Substitutions in a minibinder against a ShlB/FhaC/HecB family protein

The target is a ShlB/FhaC/HecB family hemolysin secretion/activation protein from Neisseriaceae.

Target sequence: MQPETDVRLDSGQVNETVNQPVGNDDSQPCFAINEVVLEGEHHQKFQFALKRALHETGFQAGKCLNAGDINRIMTVAQNAVIGRGFTTTRILAAPQDLNSGKLVLTVLAGYLKNIEIDVSQKDETHADRIAAFQNEFPTRSDGILNLRDLEQGLENLKRIPTAGADIQIVPVDGVPNQSTVLVKWQQRLLP

Starting binder sequence: DSEVYRELEKALAKGDHAMANIRFAMSLAKLKGSTRKEVINSIKEVIKMLGEIKQMLKDIIKLLQ

The predicted pose of the binder on its target:
Amino acid sequence: MQPETDVRLDSGQVNETVNQPVGNDDSQPCFAINEVVLEGEHHQKFQFALKRALHETGFQAGKCLNAGDINRIMTVAQNAVIGRGFTTTRILAAPQDLNSGKLVLTVLAGYLKNIEIDVSQKDETHADRIAAFQNEFPTRSDGILNLRDLEQGLENLKRIPTAGADIQIVPVDGVPNQSTVLVKWQQRLLP
Amino acid sequence: DSEVYRELEKALAKGDHAMANIRFAMSLAKLKGSTRKEVINSIKEVIKMLGEIKQMLKDIIKLLQ
């Protein structure tokens, strides 16, 4: 039994370590980084996440970043992306040479292929209503899946209690950056 | 929004970090002056992270049983 489970608790529970700026550990190999950039499709929409990550981790140009520092920057950026509802969009480290002095992070946008509504009682009269729900959901013009938009769409329709709706994100087989959203509608209505 | 989905998100994040560590190791291997031992240690860290991901996935399977 490896003590790594204990390390997880210690790392997550030690506020002093979590609060230290990146580039503060001389015991590990590091690369001097003068600039952190966010690239990829739709990267401009996600610059807020990079800004938050650099601020929260204390990054400054010239810091010598080890692998853990890079992971911390990625974690804060990823959490910021998720926090705005972009639950399937990922912040990745694509192929690069850190000797260049530049850390490149890449957006892999998570797209919405389809919304499927699964009602507890299916019959022929519900098919037309299900199609109407799918057509009236507010979706982004850029096609990116946003969970907050889906939850708002349910409330706007007023025929589905949003607090009782169950949303499941299902990846599309063979297309890893696309997802189908399955809405499990519970018919306990409070009109 | 089940416990399984949240645990899968944690495993996915660990996978993203492992990939970043592989990129780091590749850069370290190209750096003039880096030691073979430093590159080996960086690779060993990736192996450790993959082992953690494997255990996380096994634990998730147990939640489904």
């Amino acid at each position: 039994m490896q003590p790594e489970t204990d390390v997880r608790l210690d790392s997550g529970q030690v506020n002093e370590t979590v609060n230290q700026p990146v580039g503060n550990d001389d015991s590990q190999p590091c690369f001097a980084i003068n600039e952190v950039v966010l690239e990829g499709e739709h990267h401009q929409k996600f610059q807020f996440a990079l800004k938050r990550a650099l601020h929260e981790t204390g990054f400054q140009a010239g810091k010598c970043l080890n692998a853990g520092d890079i992971n911390r920057i990625m974690t804060v950026a990823q959490n910021a992306v998720i926090g705005r509802g972009f639950t399937t969009t990922r912040i990745l480290a694509a192929p690069q040479d850190l000797n260049s002095g530049k850390l490149v992070l890449t957006v892999l946008a998570g797209y919405l292929k389809n919304i499927e509504i699964d009602v507890s009682q299916k019959d022929e009269t519900h098919a037309d209503r299900i199609a109407a729900f799918q057509n009236e959901f507010p979706t982004r013009s850029d096609g990116i899946l946003n969970l907050r938009d889906l939850e708002q769409g349910l409330e706007n329709l007023k025929r589905i209690p949003t607090a009782g709706a169950d949303i499941q994100i299902v990846p599309v087989d063979g297309v890893p950056n696309q997802s189908t959203v399955l809405v499990k509608w519970q018919q306990r209505l409070l009109p | 929004d089940s416990e399984v989905y949240r645990e899968l998100e944690k495993a996915l994040a660990k996978g993203d970090h492992a990939m970043a560590n592989i990129r780091f190791a590749m850069s370290l291997a190209k750096l003039k002056g880096s030691t073979r031992k430093e590159v080996i240690n960086s690779i060993k860290e990736v192996i450790k992270m993959l082992g953690e991901i494997k255990q996380m996935l096994k634990d998730i399977i147990k939640l489904l049983q």

All structures and outcomes here are computed predictions, and none is measured in an assay.

Step 1. Ala13Ile greatly strengthens predicted binding to the target. On the binder's first helix, alanine has no steady partner, whereas the larger isoleucine packs against target Gln78. The pose shifts too: binder Tyr5 meets target Pro171, binder His17 packs against target Thr75, and binder Arg23 hydrogen-bonds to the backbone of target Ala93. The gain may reflect both local packing and the new seating. This variant becomes the running best.

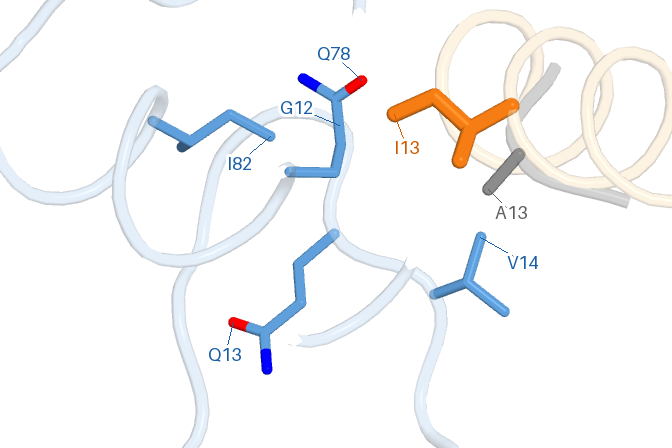
Ala13Ile near target Gln78 and Ile82, with the old side chain gray, the new one orange and target residues blue. Dashes in these pictures mark polar contacts in a single prediction; the description keeps to bonds found in a majority of the models.

Step 2. Within the binder, Glu9Asp/Ser27Phe sharply decreases predicted affinity. Binder Glu9 only grazes target Thr88, but Ser27 fits against target Phe31 and Leu98 and hydrogen-bonds to Asn99 and the Leu98 backbone. The variant cannot be placed reliably. A bulky ring in the serine's snug site is a plausible cause, though the two substitutions are not separated. Neither is kept.

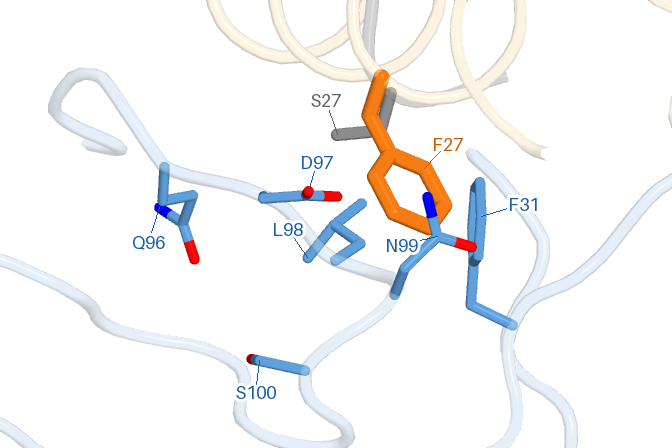
Ser27Phe laid onto the earlier design's pose, near target Phe31, Leu98 and Asn99.

Step 3. If the binder is given Ile13Glu, it is expected to bind far worse. A charged side chain replaces the one that rests on target Gln78, and no dependable pose emerges. The site may tolerate a carboxylate poorly, but there are no new contacts to confirm this. Ile13 stays.

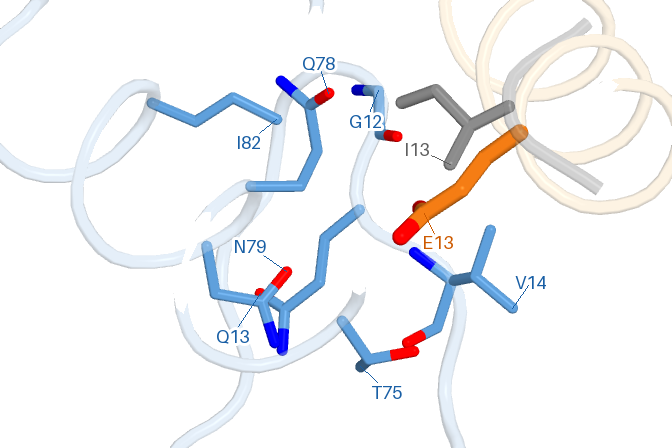
Ile13Glu laid onto the earlier design's pose, near target Thr75, Gln78 and Ile82.

Step 4. With Glu9Phe, predicted binding holds about level. Where the glutamate merely brushes target Thr88, the ring lies against target Thr87, Thr88 and Arg90. The extra contact brings no evident benefit, so covering more surface is not enough in itself. The running best keeps Glu9.

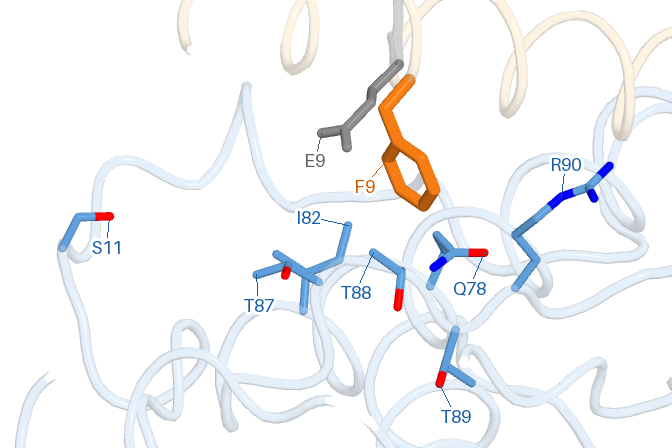
Glu9Phe beside target Thr87, Thr88 and Arg90.

Step 5. Benchmarked against the running best, the Ile13Asn variant ranks lower for predicted binding. Asparagine loses target Gln78 and finds no steady replacement. Binder Tyr5 also leaves target Pro171, and binder His17 trades its packing against target Thr75 for a hydrogen bond. The polar amide seems unable to support the arrangement that isoleucine brings, and it is dropped.

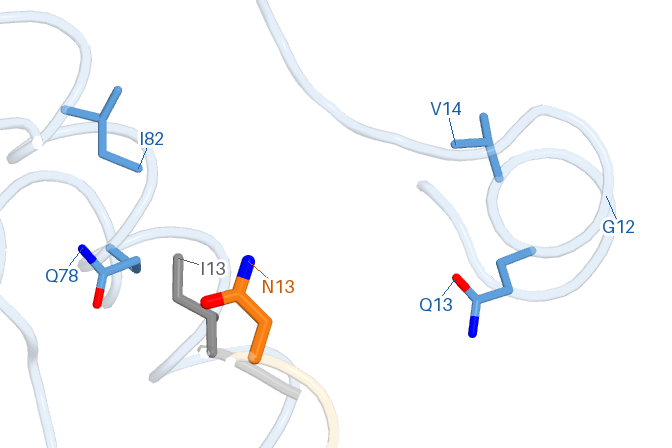
Ile13Asn near target Val14, Gln78 and Ile82.

Step 6. For Arg23Ile, the predicted call is no real difference. Binder Arg23 hydrogen-bonds to the backbone of target Ala93 and leans on Ala94 and Pro95. Isoleucine gives up that bond but lies along the target loop from Ala93 to Gln96, while binder Leu31 picks up target Phe31. The added packing may offset the lost bond. The running best is unchanged.

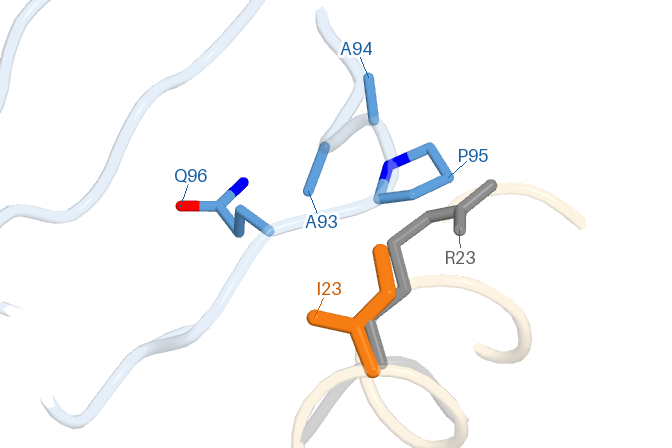
Arg23Ile beside target Ala93, Ala94, Pro95 and Gln96.

Step 7. His17Leu/Arg23Ile strengthens modelled binding. Binder Leu17 keeps the histidine's contacts with target Asn71 and Met74 and releases Thr75, while Ile23 again follows the target loop from Ala93 to Gln96. Since Arg23Ile alone is neutral, the gain points to Leu17, by itself or in concert with Ile23. A nonpolar side chain probably suits the methionine better than a polar imidazole does. Both substitutions enter the running best.

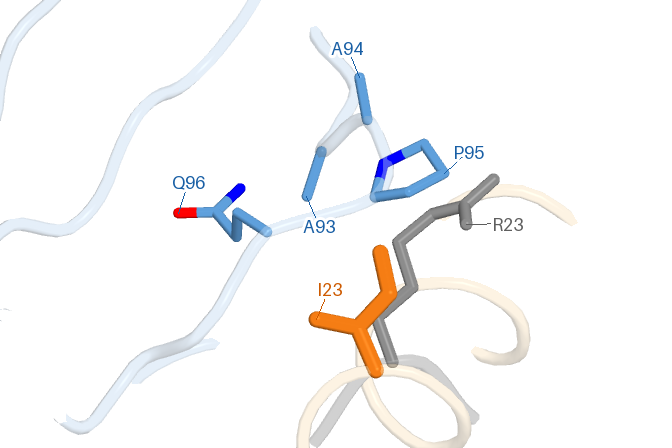
Arg23Ile, from the paired substitution, with target Ala93 through Gln96.

Step 8. Within the updated binder, Ile13Asn decreases predicted affinity. Once more the packing against target Gln78 disappears and nothing lasting replaces it. The same result in two backgrounds suggests that isoleucine's nonpolar, branched shape matters, as asparagine is not much smaller. Ile13 is retained.

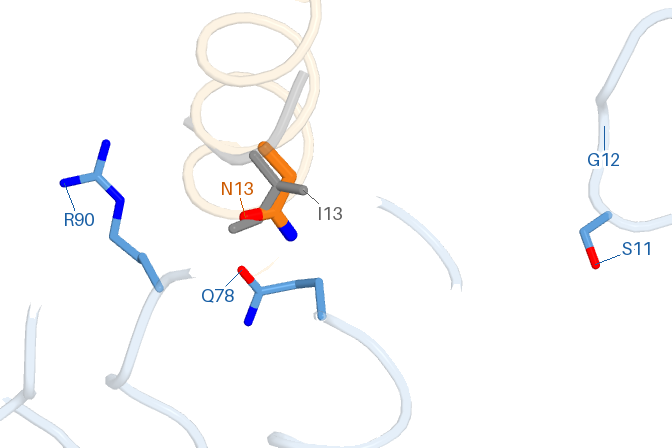
Ile13Asn near target Ser11, Gly12, Gln78 and Arg90.

Step 9. Given Leu12Tyr, the binder is predicted to bind much worse. Tyrosine keeps the leucine's packing against target Arg90 and even adds a hydrogen bond to it, but binder Tyr5 loses target Pro171. The larger ring may disturb this end of the helix, although the contacts hardly explain so large a drop. Leu12 stays.

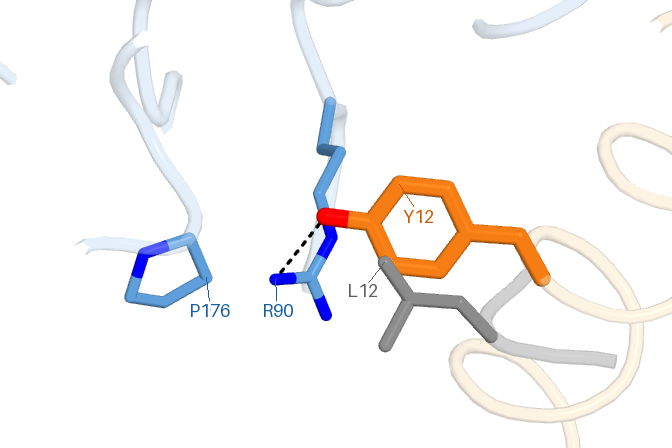
Leu12Tyr with target Arg90 and Pro176.

Step 10. With Leu28Gly, computed binding worsens greatly. Binder Leu28 sits against target Pro29 and Phe31, and glycine leaves only a faint touch on Phe31. Lost hydrophobic packing is the likely cost, and glycine's flexibility may also loosen the end of the first helix. The substitution is discarded.

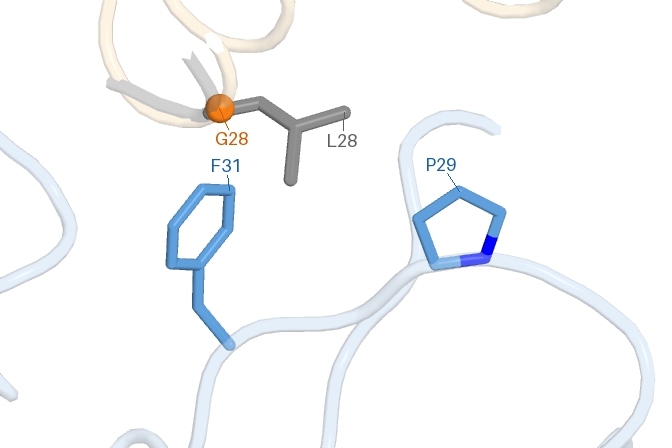
Leu28Gly beside target Pro29 and Phe31.

Step 11. Compared with the running best, the Leu17Lys variant ranks lower for predicted binding. Lysine still touches target Asn71 and makes a hydrogen bond to Thr75, but it loses Met74. Both histidine and lysine reach Thr75, yet the designs with leucine fare better, which suggests that nonpolar contact with Met74 is worth more here. Leu17 remains.

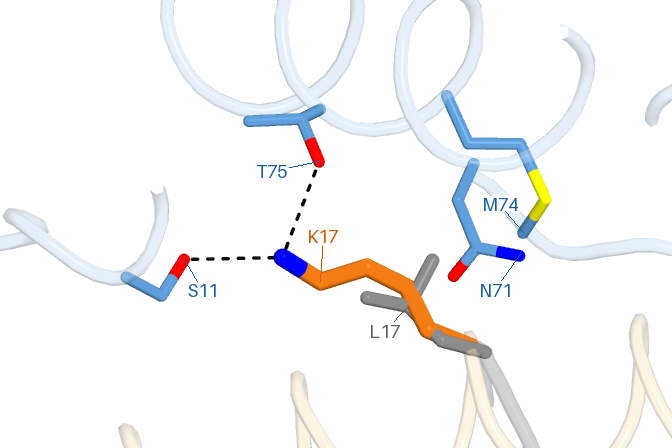
Leu17Lys near target Asn71, Met74 and Thr75.

Step 12. For Ser27Thr/Glu38Val, the prediction is worse binding. Binder Thr27 contacts target Phe31, Leu98 and Asn99 but lacks the serine's hydrogen bonds. On the second helix, Val38 rests on target Pro29 just as the glutamate does. Binder Ile23 gains target Leu98, and binder Phe24 gains target Pro29. The missing hydrogen bonds are a reasonable suspect, though neither substitution is tested alone. Both are left behind.

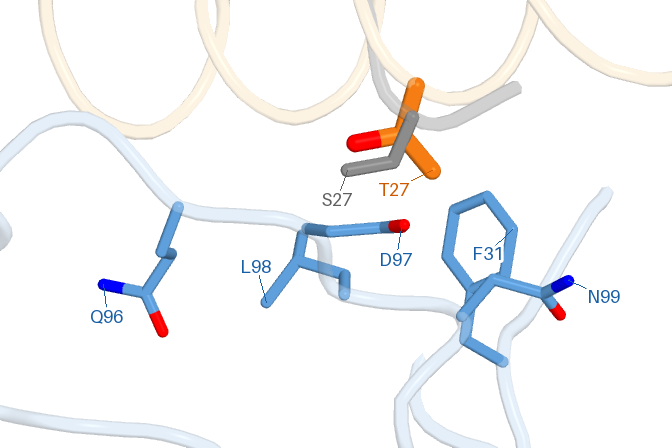
Ser27Thr beside target Phe31, Leu98 and Asn99.

Step 13. Ile13Asp weakens predicted binding. Aspartate forms a salt bridge with target Arg90 but gives up the packing against Gln78. Even a matched charge apparently fails to repay that loss, perhaps because a carboxylate must shed water to enter the interface. The running best keeps Ile13.

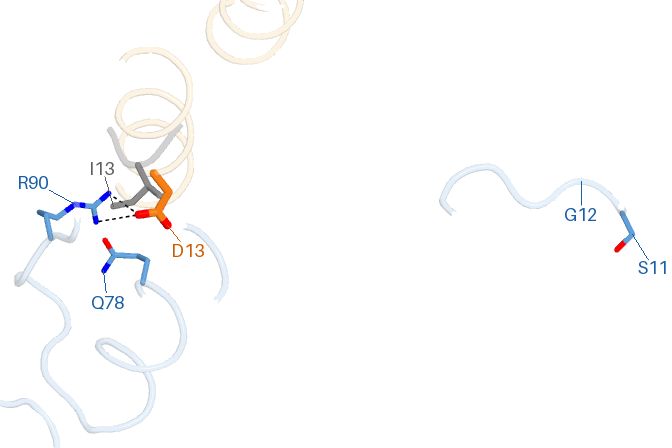
Ile13Asp with target Gln78 and Arg90.

Step 14. Within the binder, Asp16Leu/Met49Asp lowers computed affinity. Leu16 still touches target Arg90, but the aspartate's salt bridge to it and its contact with target Leu92 are gone. On the second helix, Met49 only skims target Asn71, and Asp49 has no steady partner. Binder Ile13 and Met19 newly reach target Arg90 and Leu92, respectively. The broken salt bridge may explain the decline, but a new charge on the second helix could contribute. The pair is not kept.

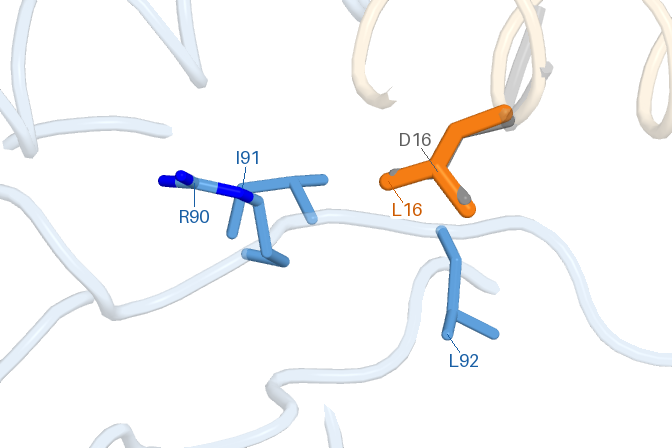
Asp16Leu beside target Arg90, Ile91 and Leu92.

Step 15. If the binder is given Leu31Lys, it is expected to bind better. In the binder's loop after the first helix, leucine contacts only target Asn99. Lysine keeps that contact, lies against target Phe31 and hydrogen-bonds to the backbone of target Cys30. Its long carbon stem and polar tip seem well matched to a site that offers both a ring and accessible backbone. Lys31 joins the running best.

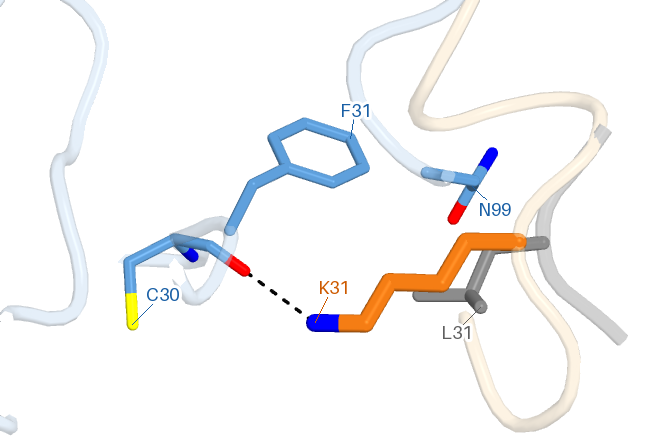
Leu31Lys with target Cys30, Phe31 and Asn99.

Step 16. With Tyr5Glu/Asn21Ser, predicted binding roughly holds. Binder position 5 exchanges packing against target Pro171 for a hydrogen bond to target Gln168, and Ser21 preserves the asparagine's hydrogen bond to target Asn71. Binder Arg6 also meets target Val7. Both positions appear adaptable, although opposing effects could be cancelling. Neither substitution is carried forward.

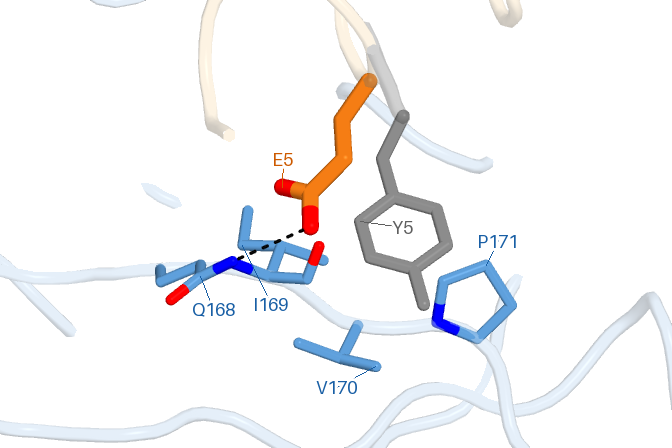
Tyr5Glu near target Gln168 and Pro171.

Step 17. Set against the running best, the Phe24Thr variant ranks lower for modelled binding. The binder's phenylalanine spans target Phe31, Asn66, Ala67, Ile70 and Leu98, whereas threonine reaches only Phe31 and Ala67. The small, partly polar side chain probably leaves this largely hydrophobic pocket underfilled. Phe24 stays.

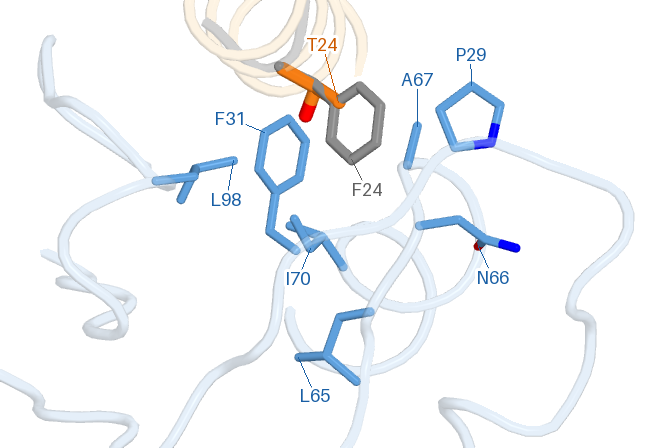
Phe24Thr among target Phe31, Asn66, Ala67, Ile70 and Leu98.

Step 18. For Glu9Asn/Lys30Tyr, the predicted call is about the same. Binder position 9 remains marginal, with asparagine just grazing target Thr87. Tyr30 loses the lysine's salt bridge to target Asp97 and only brushes Asn99. Elsewhere, binder Tyr5 gains target Ile169, and binder Arg6 packs and forms a salt bridge with target Asp10, which may compensate. The running best stands.

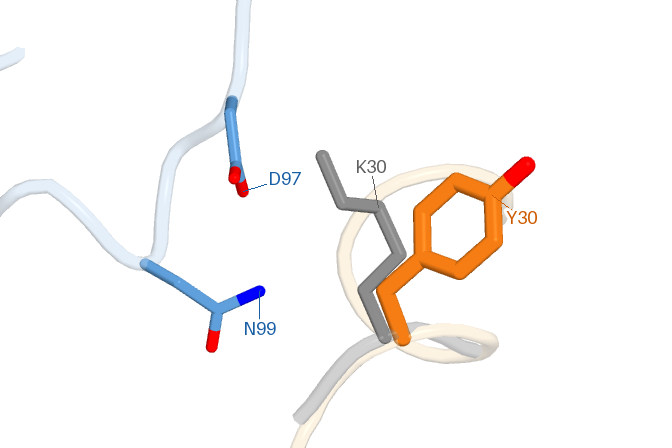
Lys30Tyr near target Asp97 and Asn99.

The best design overall is the one from step 15, which carries Ala13Ile/His17Leu/Arg23Ile/Leu31Lys. It ranks far above the start for predicted binding, and its interface is modelled with confidence.

Final binder sequence: DSEVYRELEKALIKGDLAMANIIFAMSLAKKKGSTRKEVINSIKEVIKMLGEIKQMLKDIIKLLQ

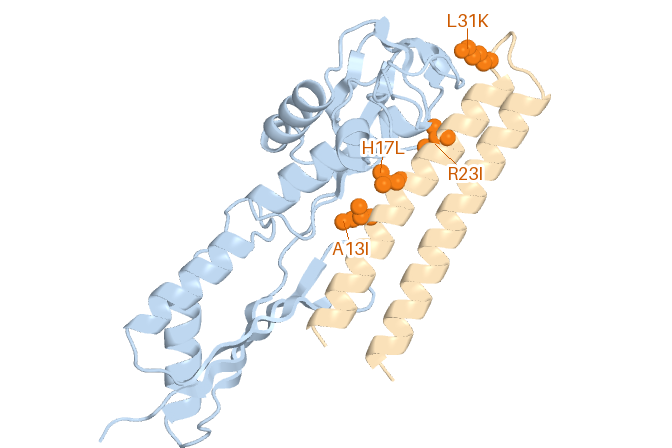
The whole final complex, with the target pale blue, the binder pale orange and side chains that differ from the start as orange spheres.

Against this target, the predictions favor a first helix with well-fitted nonpolar side chains: Leu12 against target Arg90, Ile13 against target Gln78, Leu17 against target Met74, Phe24 in the pocket lined by target Phe31, Ile70 and Leu98, and Leu28 over target Pro29 and Phe31. Among polar contacts, they favor Lys31 reaching the backbone of target Cys30. They also appear to favor a small, hydrogen-bonding Ser27 by target Leu98 and Asn99, and Asp16 paired with target Arg90, though that evidence comes only from double substitutions. Binder position 9 accepts glutamate or phenylalanine, position 23 accepts arginine or isoleucine, and positions 5, 21 and 30 seem tolerant in the pairs tried.

The changes to avoid in the binder are alanine, asparagine or an acid at 13, tyrosine at 12, lysine at 17, and small side chains at 24 or 28. A new hydrogen bond or salt bridge at 12, 13 or 17 accompanies weaker predicted binding when existing packing is lost, so the predictions favor polar contacts that leave that packing intact.